# A minibinder for the helicase PRP5

The target is the pre-mRNA-processing ATP-dependent RNA helicase PRP5 from Elsinoe australis.

Target sequence, possibly a single domain: MASNFMSSVSDKSEYRITHVCHDLDSALSELPALFRGESVQPSSDLSVAPSSKSKQPIPRAVVIGKGFSEDEMKHIVKRGQEAGGTGSKTAWFLPDDDKFTLAQKARAFATAGISLPIIIAERAIESLRENGVVNGRETVAGVYGF

Starting binder sequence: QEPIDVALAFNNRFGLRKNPSPAEWFVLYASDESLDVVLEIYLRRRARGEITPPMEEVIEVLRRRAQ

Predicted starting complex, target first:
């Protein structure tokens, strides 16, 4: 289902998910290393692995999904912002429950969660665009909701 | 145009797989206050024979989480 989120993002937008972290430890170690331009052996098969033929992509933005506490999310953001390299120029997108509409909740309930990755992808794409993560424009570093 | 590279981070706590199912995503994103209501409604539907396989999977994920 991360693949349905990733497929929705790639099919509906200019965005491409090139790195995925599945837990706190990998988010705290892998994202800072990526921002510093270091080679990262990803913990997730969904991520672009290092190659002798090409550099790993460095993300302009990070989308934080659910499952982290507020303190854990703050820790991930802080470690990434302090990483060096592009860390201080990265845009962070955190879940904002106030943006989850009643209609979207009803669709998720009626479909037993099948519509949810699509709904979350649409929200992420909208927020990325609204906050200037676009081609031809410098990323405005900060923390945004989606 | 060139794709814009983005990272995704989420927590697969409570036994979520590296690529969570729709039911696992739903349980991850649903509020705690709604989870009991969801389970009650889906169990009532199952008792009436009005359940779908995705709803059955949500019931199973919720039962595992409660343990």
């Amino acid at each position: 289902m991360a693949s349905n989120f990733m497929s929705s993002v790639s099919d509906k937008s200019e965005y491409r998910i090139t790195h995925v972290c599945h837990d706190l430890d990998s988010a705290l170690s892998e994202l800072p290393a990526l921002f510093r331009g270091e080679s990262v052996q990803p913990s997730s098969d969904l991520s672009v692995a290092p190659s002798s033929k090409s550099k790993q992509p460095i993300p302009r933005a990070v989308v934080i999904g659910k499952g982290f506490s507020e303190d854990e999310m703050k820790h991930i953001v802080k470690r990434g912002q302090e990483a060096g390299g592009t860390g201080s120029k990265t845009a962070w997108f955190l879940p904002d429950d106030d943006k989850f509409t009643l209609a979207q909740k009803a669709r998720a309930f009626a479909t037993a969660g099948i519509s949810l990755p699509i709904i979350i992808a649409e929200r992420a794409i909208e927020s990325l665009r609204e906050n200037g993560v676009v081609n031809g424009r410098e990323t405005v570093a900060g923390v945004y909701g989606f | 145009q060139e794709p814009i590279d983005v990272a995704l981070a989420f927590n697969n706590r409570f036994g979520l797989r590296k690529n969570p199912s729709p039911a696992e995503w739903f349980v991850l994103y649903a509020s705690d206050e709604s989870l009991d209501v969801v389970l009650e409604i889906y169990l009532r539907r199952r008792a009436r024979g009005e359940i779908t396989p995705p709803m059955e999977e949500v019931i199973e994920v919720l039962r595992r989480r409660a343990q």

All structures and effects on binding described here are computed, not measured.

## The first helix and the paired strand

With phenylalanine in place of the binder's Ala30, predicted affinity stays about where it was. Alanine, in the loop after the first helix, makes no steady contact, whereas the ring reaches the target's Phe100, Lys105 and Ala108. The binder's Asn12 and Trp25 lose contacts elsewhere, which may offset the addition. Ala30 stays.

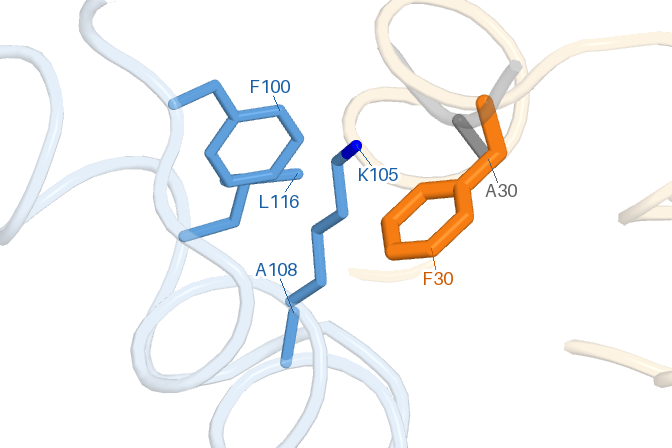
Phenylalanine (orange) in place of Ala30 (gray), with the target's Phe100, Lys105, Ala108 and Leu116 (blue). Throughout, dashed lines are the polar contacts of just the one model drawn; the description keeps to bonds found in a majority of the models.

The next variant has methionine in place of Ala7, alanine in place of Leu28 and histidine in place of Tyr29, and the modelled result is a loss relative to the running best. On the binder's strand, Met7 extends to the target's Leu31, Leu34 and Phe35. In the first helix, Ala28 lets go of the target's Lys66, while His29 loses tyrosine's hydrogen bond to that residue's backbone and its packing against Leu116 and Ile120. Either crowding at the strand or a thinner helical face could be responsible. None of the mutations is kept.

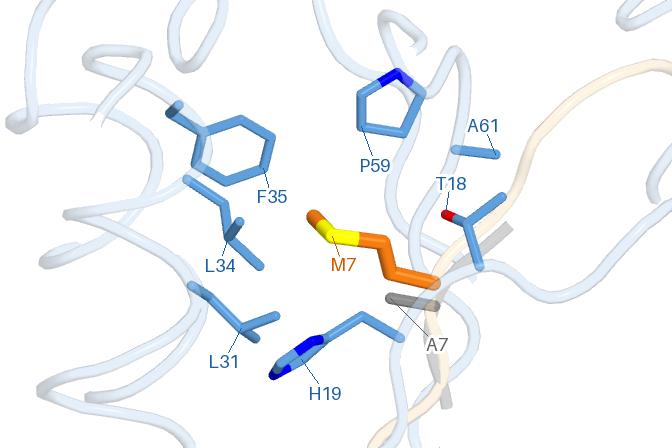
Methionine in place of Ala7, with the target's His19, Leu31, Leu34, Phe35 and Pro59.

For leucine in place of Phe10, isoleucine in place of Pro20 and isoleucine in place of Phe26, the short version is likely no change in binding. In the loop after the strand, Leu10 keeps a backbone hydrogen bond to the target's Cys21 but loses those contacts phenylalanine made with His22 and Asp23. Ile20 trades a backbone bond to the target's Met1 for packing, and helical Ile26 no longer reaches its Ala108 or Leu116. These hydrophobic exchanges seem tolerated as a set, but are not adopted.

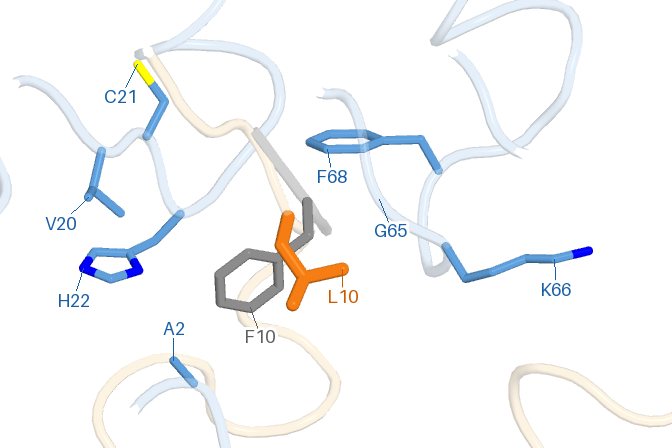
Leucine in place of Phe10, with the target's Cys21, His22, Gly65 and Lys66.

Against the target, a variant with lysine in place of Ile4 and tyrosine in place of Ala9 is predicted to perform worse than the running best. Both positions lie on the binder's strand. Lys4 gives up isoleucine's packing against the target's Arg60, Val133 and Val134, and a backbone bond to Glu14. Tyr9 adds contacts with the target's Cys21, Ala27, Ile64 and Phe68, among others. A charge may suit the first site poorly, or a ring may overfill the second. Both mutations are dropped.

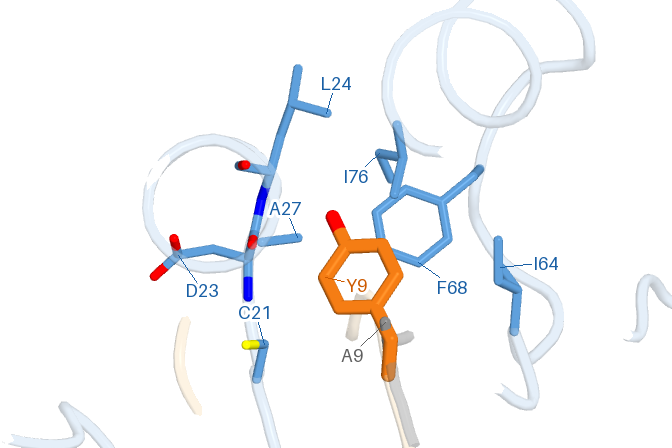
Tyrosine in place of Ala9, with the target's Cys21, Asp23, Ala27, Ile64 and Phe68.

Tyrosine in place of Leu8, together with tryptophan in place of Tyr29, is predicted to make a better binder than the running best. Tyr8 preserves the strand's backbone bonds to the target's His19 and Cys21, and exchanges contact with Val20 for Ile17 and Gly65. Trp29 gives up the hydrogen bond to the target's Lys66 but spreads onto Gly65, Pro95, Phe100 and Phe146. Broader aromatic surfaces plausibly bury more of this largely nonpolar region. The pair enters the running best.

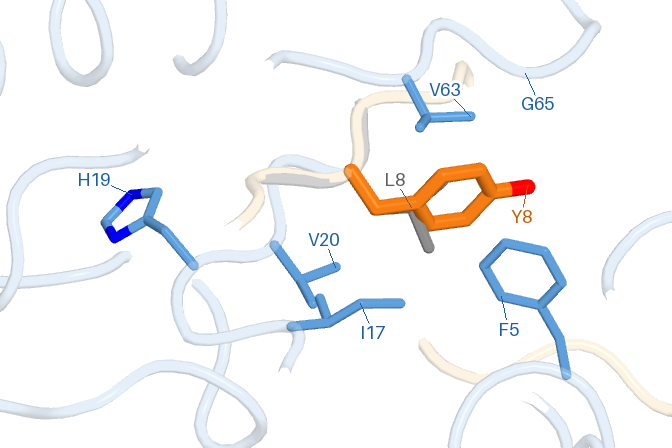
Tyrosine in place of Leu8, with the target's Phe5, Ile17, Val20, Val63 and Gly65.

## The strand and its flanking loops

With tyrosine in place of Phe10, aspartate in place of Asn19 and glutamate in place of Pro54, predicted affinity falls sharply. Tyr10 loses its hold on the target's His22 and Asp23. Asp19, in the loop before the first helix, loses asparagine's hydrogen bond to the target's Ser3 and only grazes that end of the chain. Glu54, in the third helix, still meets the target's Ile114, now setting a charge against a hydrocarbon side chain. Any of these could contribute, and all are discarded.

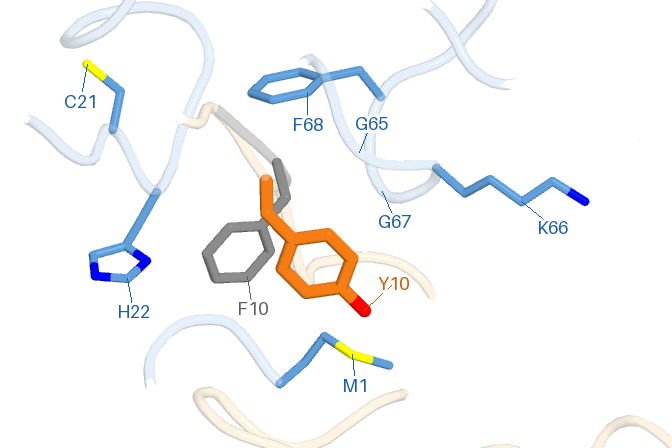
Tyrosine in place of Phe10, with the target's Cys21, His22, Gly65 and Phe68.

Another variant carries proline in place of Asp5, histidine in place of Asn11 and leucine in place of Phe26, and the computed result is a gain over the running best. Pro5 sacrifices a salt bridge to the target's Arg16, but keeps the strand's backbone bond to Arg60 and adds packing against Ile58 and Pro59. In the loop, His11 loses a hydrogen bond to the target's Gly67 and reaches Asp23. Leu26 touches the same residues as phenylalanine did. A snugger, stiffer strand is one possible explanation, though credit cannot be divided. All three mutations carry forward.

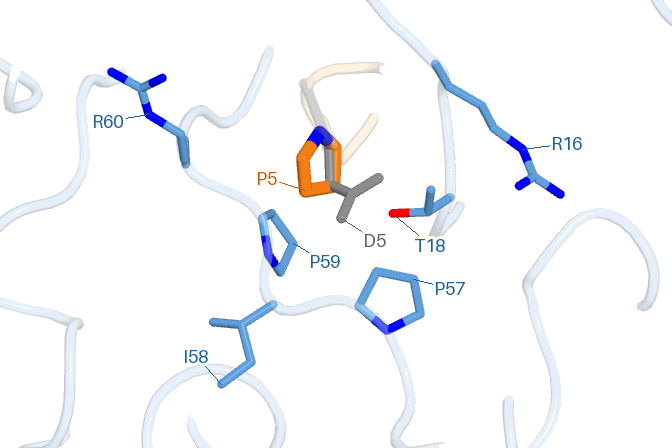
Proline in place of Asp5, with the target's Arg16, Thr18, Pro57, Ile58, Pro59 and Arg60.

For aspartate in place of Glu2, aspartate in place of Tyr8 and lysine in place of Arg13, the likely outcome is much worse binding. No reliable arrangement of the complex emerges, so only the former contacts can be read. Glu2 merely brushed the target's Asn135, and Arg13, also in a loop, formed a salt bridge with its Glu72. Tyr8 lay against the target's Phe5, Ile17 and Val63, where burying a carboxylate would presumably be costly. The variant is set aside.

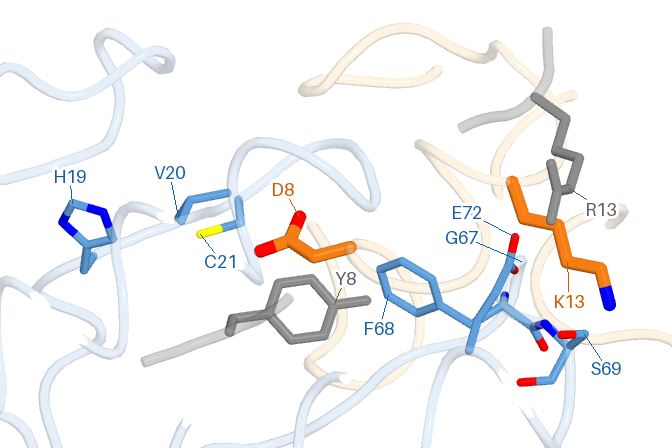
Aspartate in place of Tyr8 and lysine in place of Arg13, laid onto the earlier design's pose, with the target's His19, Val20, Cys21, Gly67 and Glu72.

A variant with isoleucine in place of Ala7 and glutamine in place of Val58 is predicted to perform far worse against the target than the running best. Like methionine before it, Ile7 reaches the target's Leu31, Leu34 and Phe35. Gln58, in the third helix, all but loses valine's contact with the target's Ala112. Both variants that enlarge position 7 fare worse, suggesting limited room there, although both contain other mutations. Ala7 and Val58 remain.

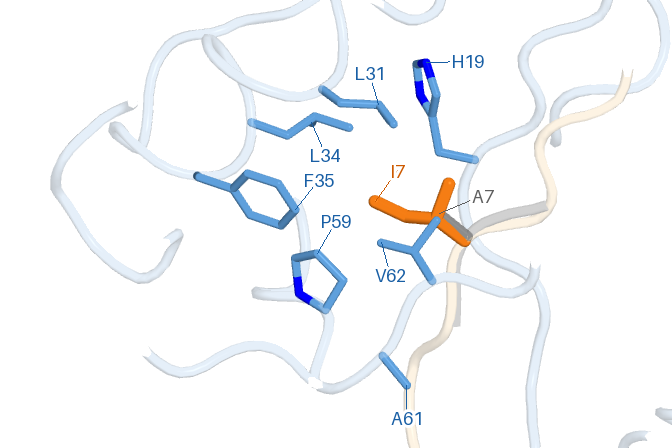
Isoleucine in place of Ala7, with the target's His19, Leu31, Leu34, Phe35 and Val62.

## The loop before the first helix

Compared with the running best, proline in place of Lys18 is predicted to give a better binder. Lysine's backbone hydrogen bond to the target's His22 gives way to packing by the proline ring. Elsewhere, the binder's Tyr8 gains the target's Met6 and its Phe10 gains Leu46, while its Arg13 loses the salt bridge. Proline restricts backbone motion and may hold the loop in a shape suited to binding. It joins the running best.

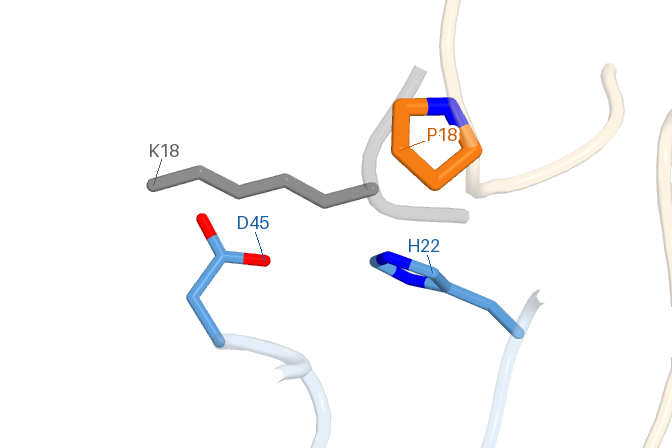
Proline in place of Lys18, with the target's His22 and Asp45.

With threonine in place of Ser21, modelled affinity is essentially unchanged. Neither side chain makes steady contact with the target from this loop position, so the extra methyl group apparently has nothing to engage. Serine is retained.

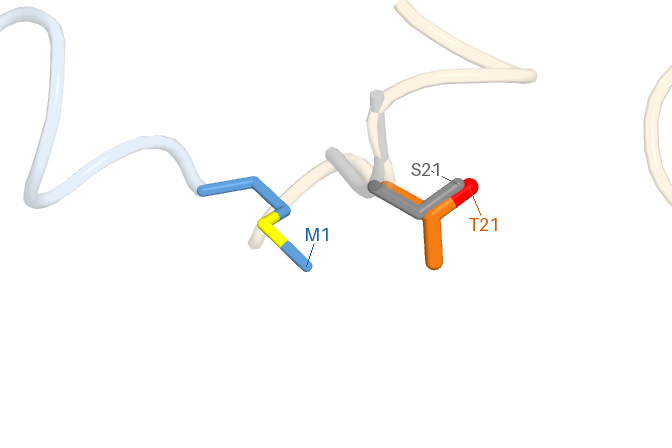
Threonine in place of Ser21, with the target's Met1.

## The helical face

For the variant with leucine in place of Trp29, the predicted result is a large loss relative to the running best. Leucine still touches the target's Lys66 and Leu116, but no longer reaches Gly65, Pro95, Ile120 or Phe146. This lone mutation suggests that hydrophobicity is not enough and that the site needs the breadth of the indole ring. That reading fits the earlier variants with histidine and tyrosine, both smaller. Trp29 stays.

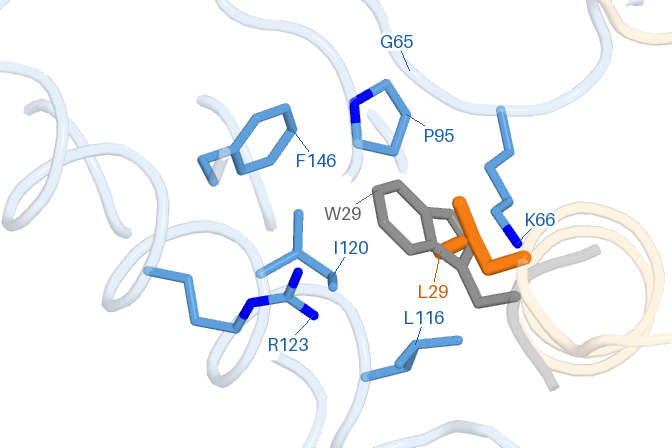
Leucine in place of Trp29, with the target's Gly65, Lys66, Pro95, Leu116, Ile120 and Phe146.

The short version for glutamate in place of Ser34 is that binding probably does not change. From the second helix, glutamate keeps serine's contact with the target's Phe109 and adds a salt bridge to Lys105. Such a pair may barely repay the cost of shedding water from both charges. The mutation is not taken up.

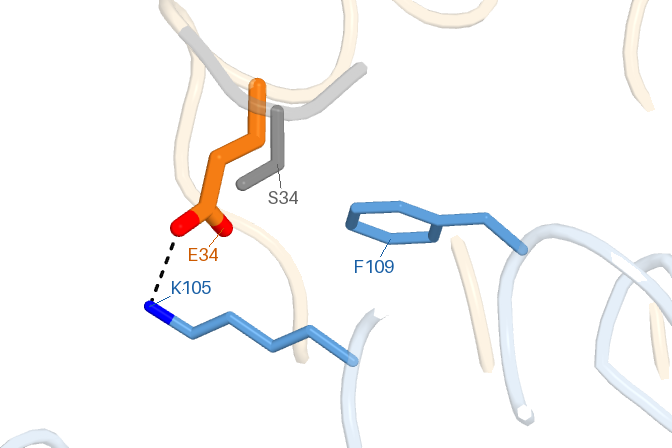
Glutamate in place of Ser34, with the target's Lys105 and Phe109.

Phenylalanine in place of Ala30, now on the updated binder, is predicted to perform on par with the running best. The ring meets the target's Phe100, Lys105, Ala108 and Leu116, but both this position and the binder's Ser34 lose contact with Phe109. One patch of packing seems to be traded for another, and alanine again remains.

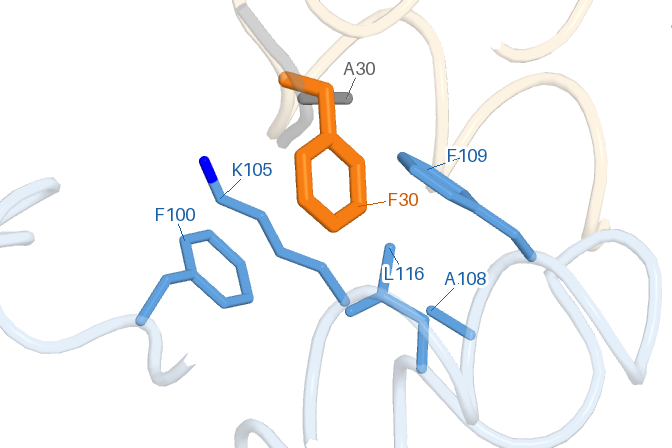
Phenylalanine in place of Ala30, with the target's Phe100, Lys105, Ala108, Phe109 and Leu116.

## The strand's core and its supporting contacts

Against the running best, aspartate in place of Ala9 with histidine in place of Tyr42 is predicted to leave a much poorer binder. Asp9 retains the strand's backbone bonds and adds a hydrogen bond to the target's Cys21, but brings a charge up against Phe68. In the second helix, His42 loses tyrosine's hydrogen bond to the backbone of the target's Phe109 and its packing against Ala112. A buried charge, a lost anchor or both could explain the drop. Neither mutation is kept.

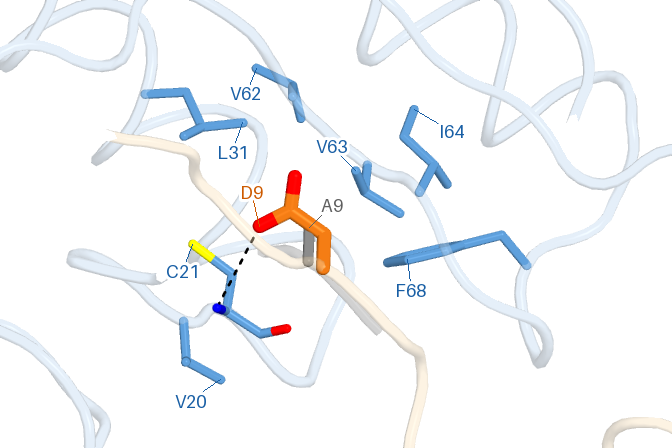
Aspartate in place of Ala9, with the target's Cys21, Leu31, Val63, Ile64 and Phe68.

With methionine in place of Tyr8 and tyrosine in place of Pro18, predicted affinity falls steeply. Met8 keeps the backbone pairing and touches the target's Phe5, but loses Met6, Ile17 and Val63. Tyr18 adds the target's Asp45 and Leu46 to the His22 contact, yet lacks proline's backbone constraint. An underfilled site and a looser loop are both plausible causes, and the running best stands.

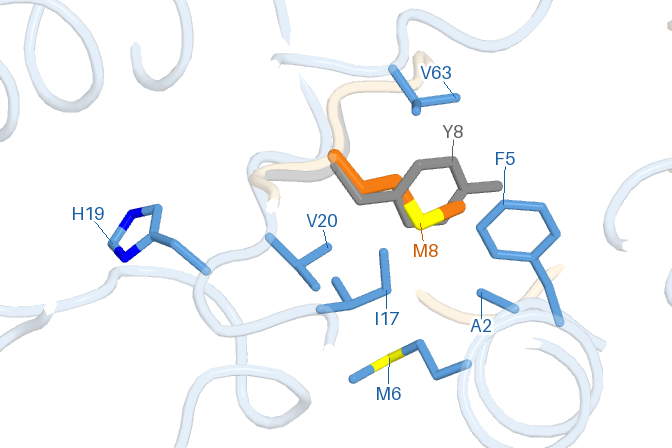
Methionine in place of Tyr8, with the target's Phe5, Met6, Ile17 and Val63.

## What the target wants

The best design overall carries Pro5, Tyr8, His11, Pro18, Leu26 and Trp29. It is predicted to bind far better than the starting binder, with a confidently modelled interface.

Final binder sequence: QEPIPVAYAFHNRFGLRPNPSPAEWLVLWASDESLDVVLEIYLRRRARGEITPPMEEVIEVLRRRAQ

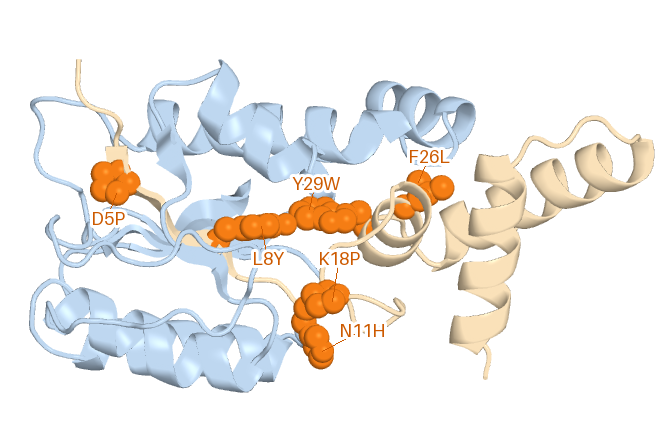
The final complex, with the target in pale blue, the binder in pale orange and the side chains that differ from the start as orange spheres.

The predictions favor a binder strand, residues 4 to 9, that hydrogen-bonds through its backbone to target strands on both sides. Along it they favor hydrophobic Ile4, Pro5, aromatic Tyr8, and small alanines at 7 and 9, followed in the loop by Phe10 and His11. These preferences are tentative, because they come from combined mutations.

The clearest single-position evidence supports the broad ring of Trp29, against the target's Pro95, Ile120 and Phe146, and rigid Pro18 beside its His22. The binder's Leu26, Tyr42, Pro54 and Val58 cover the target's surface from Ala108 to Leu116, where the predictions favor largely nonpolar packing and retaining Tyr42's hydrogen bond.

They argue against shrinking Trp29 and, less certainly, against charges at binder positions 4, 8 and 9 or bulk at 7 and 9. Extra contacts alone are a poor guide, since neither a ring at 30 nor a salt bridge from 34 improves predicted binding.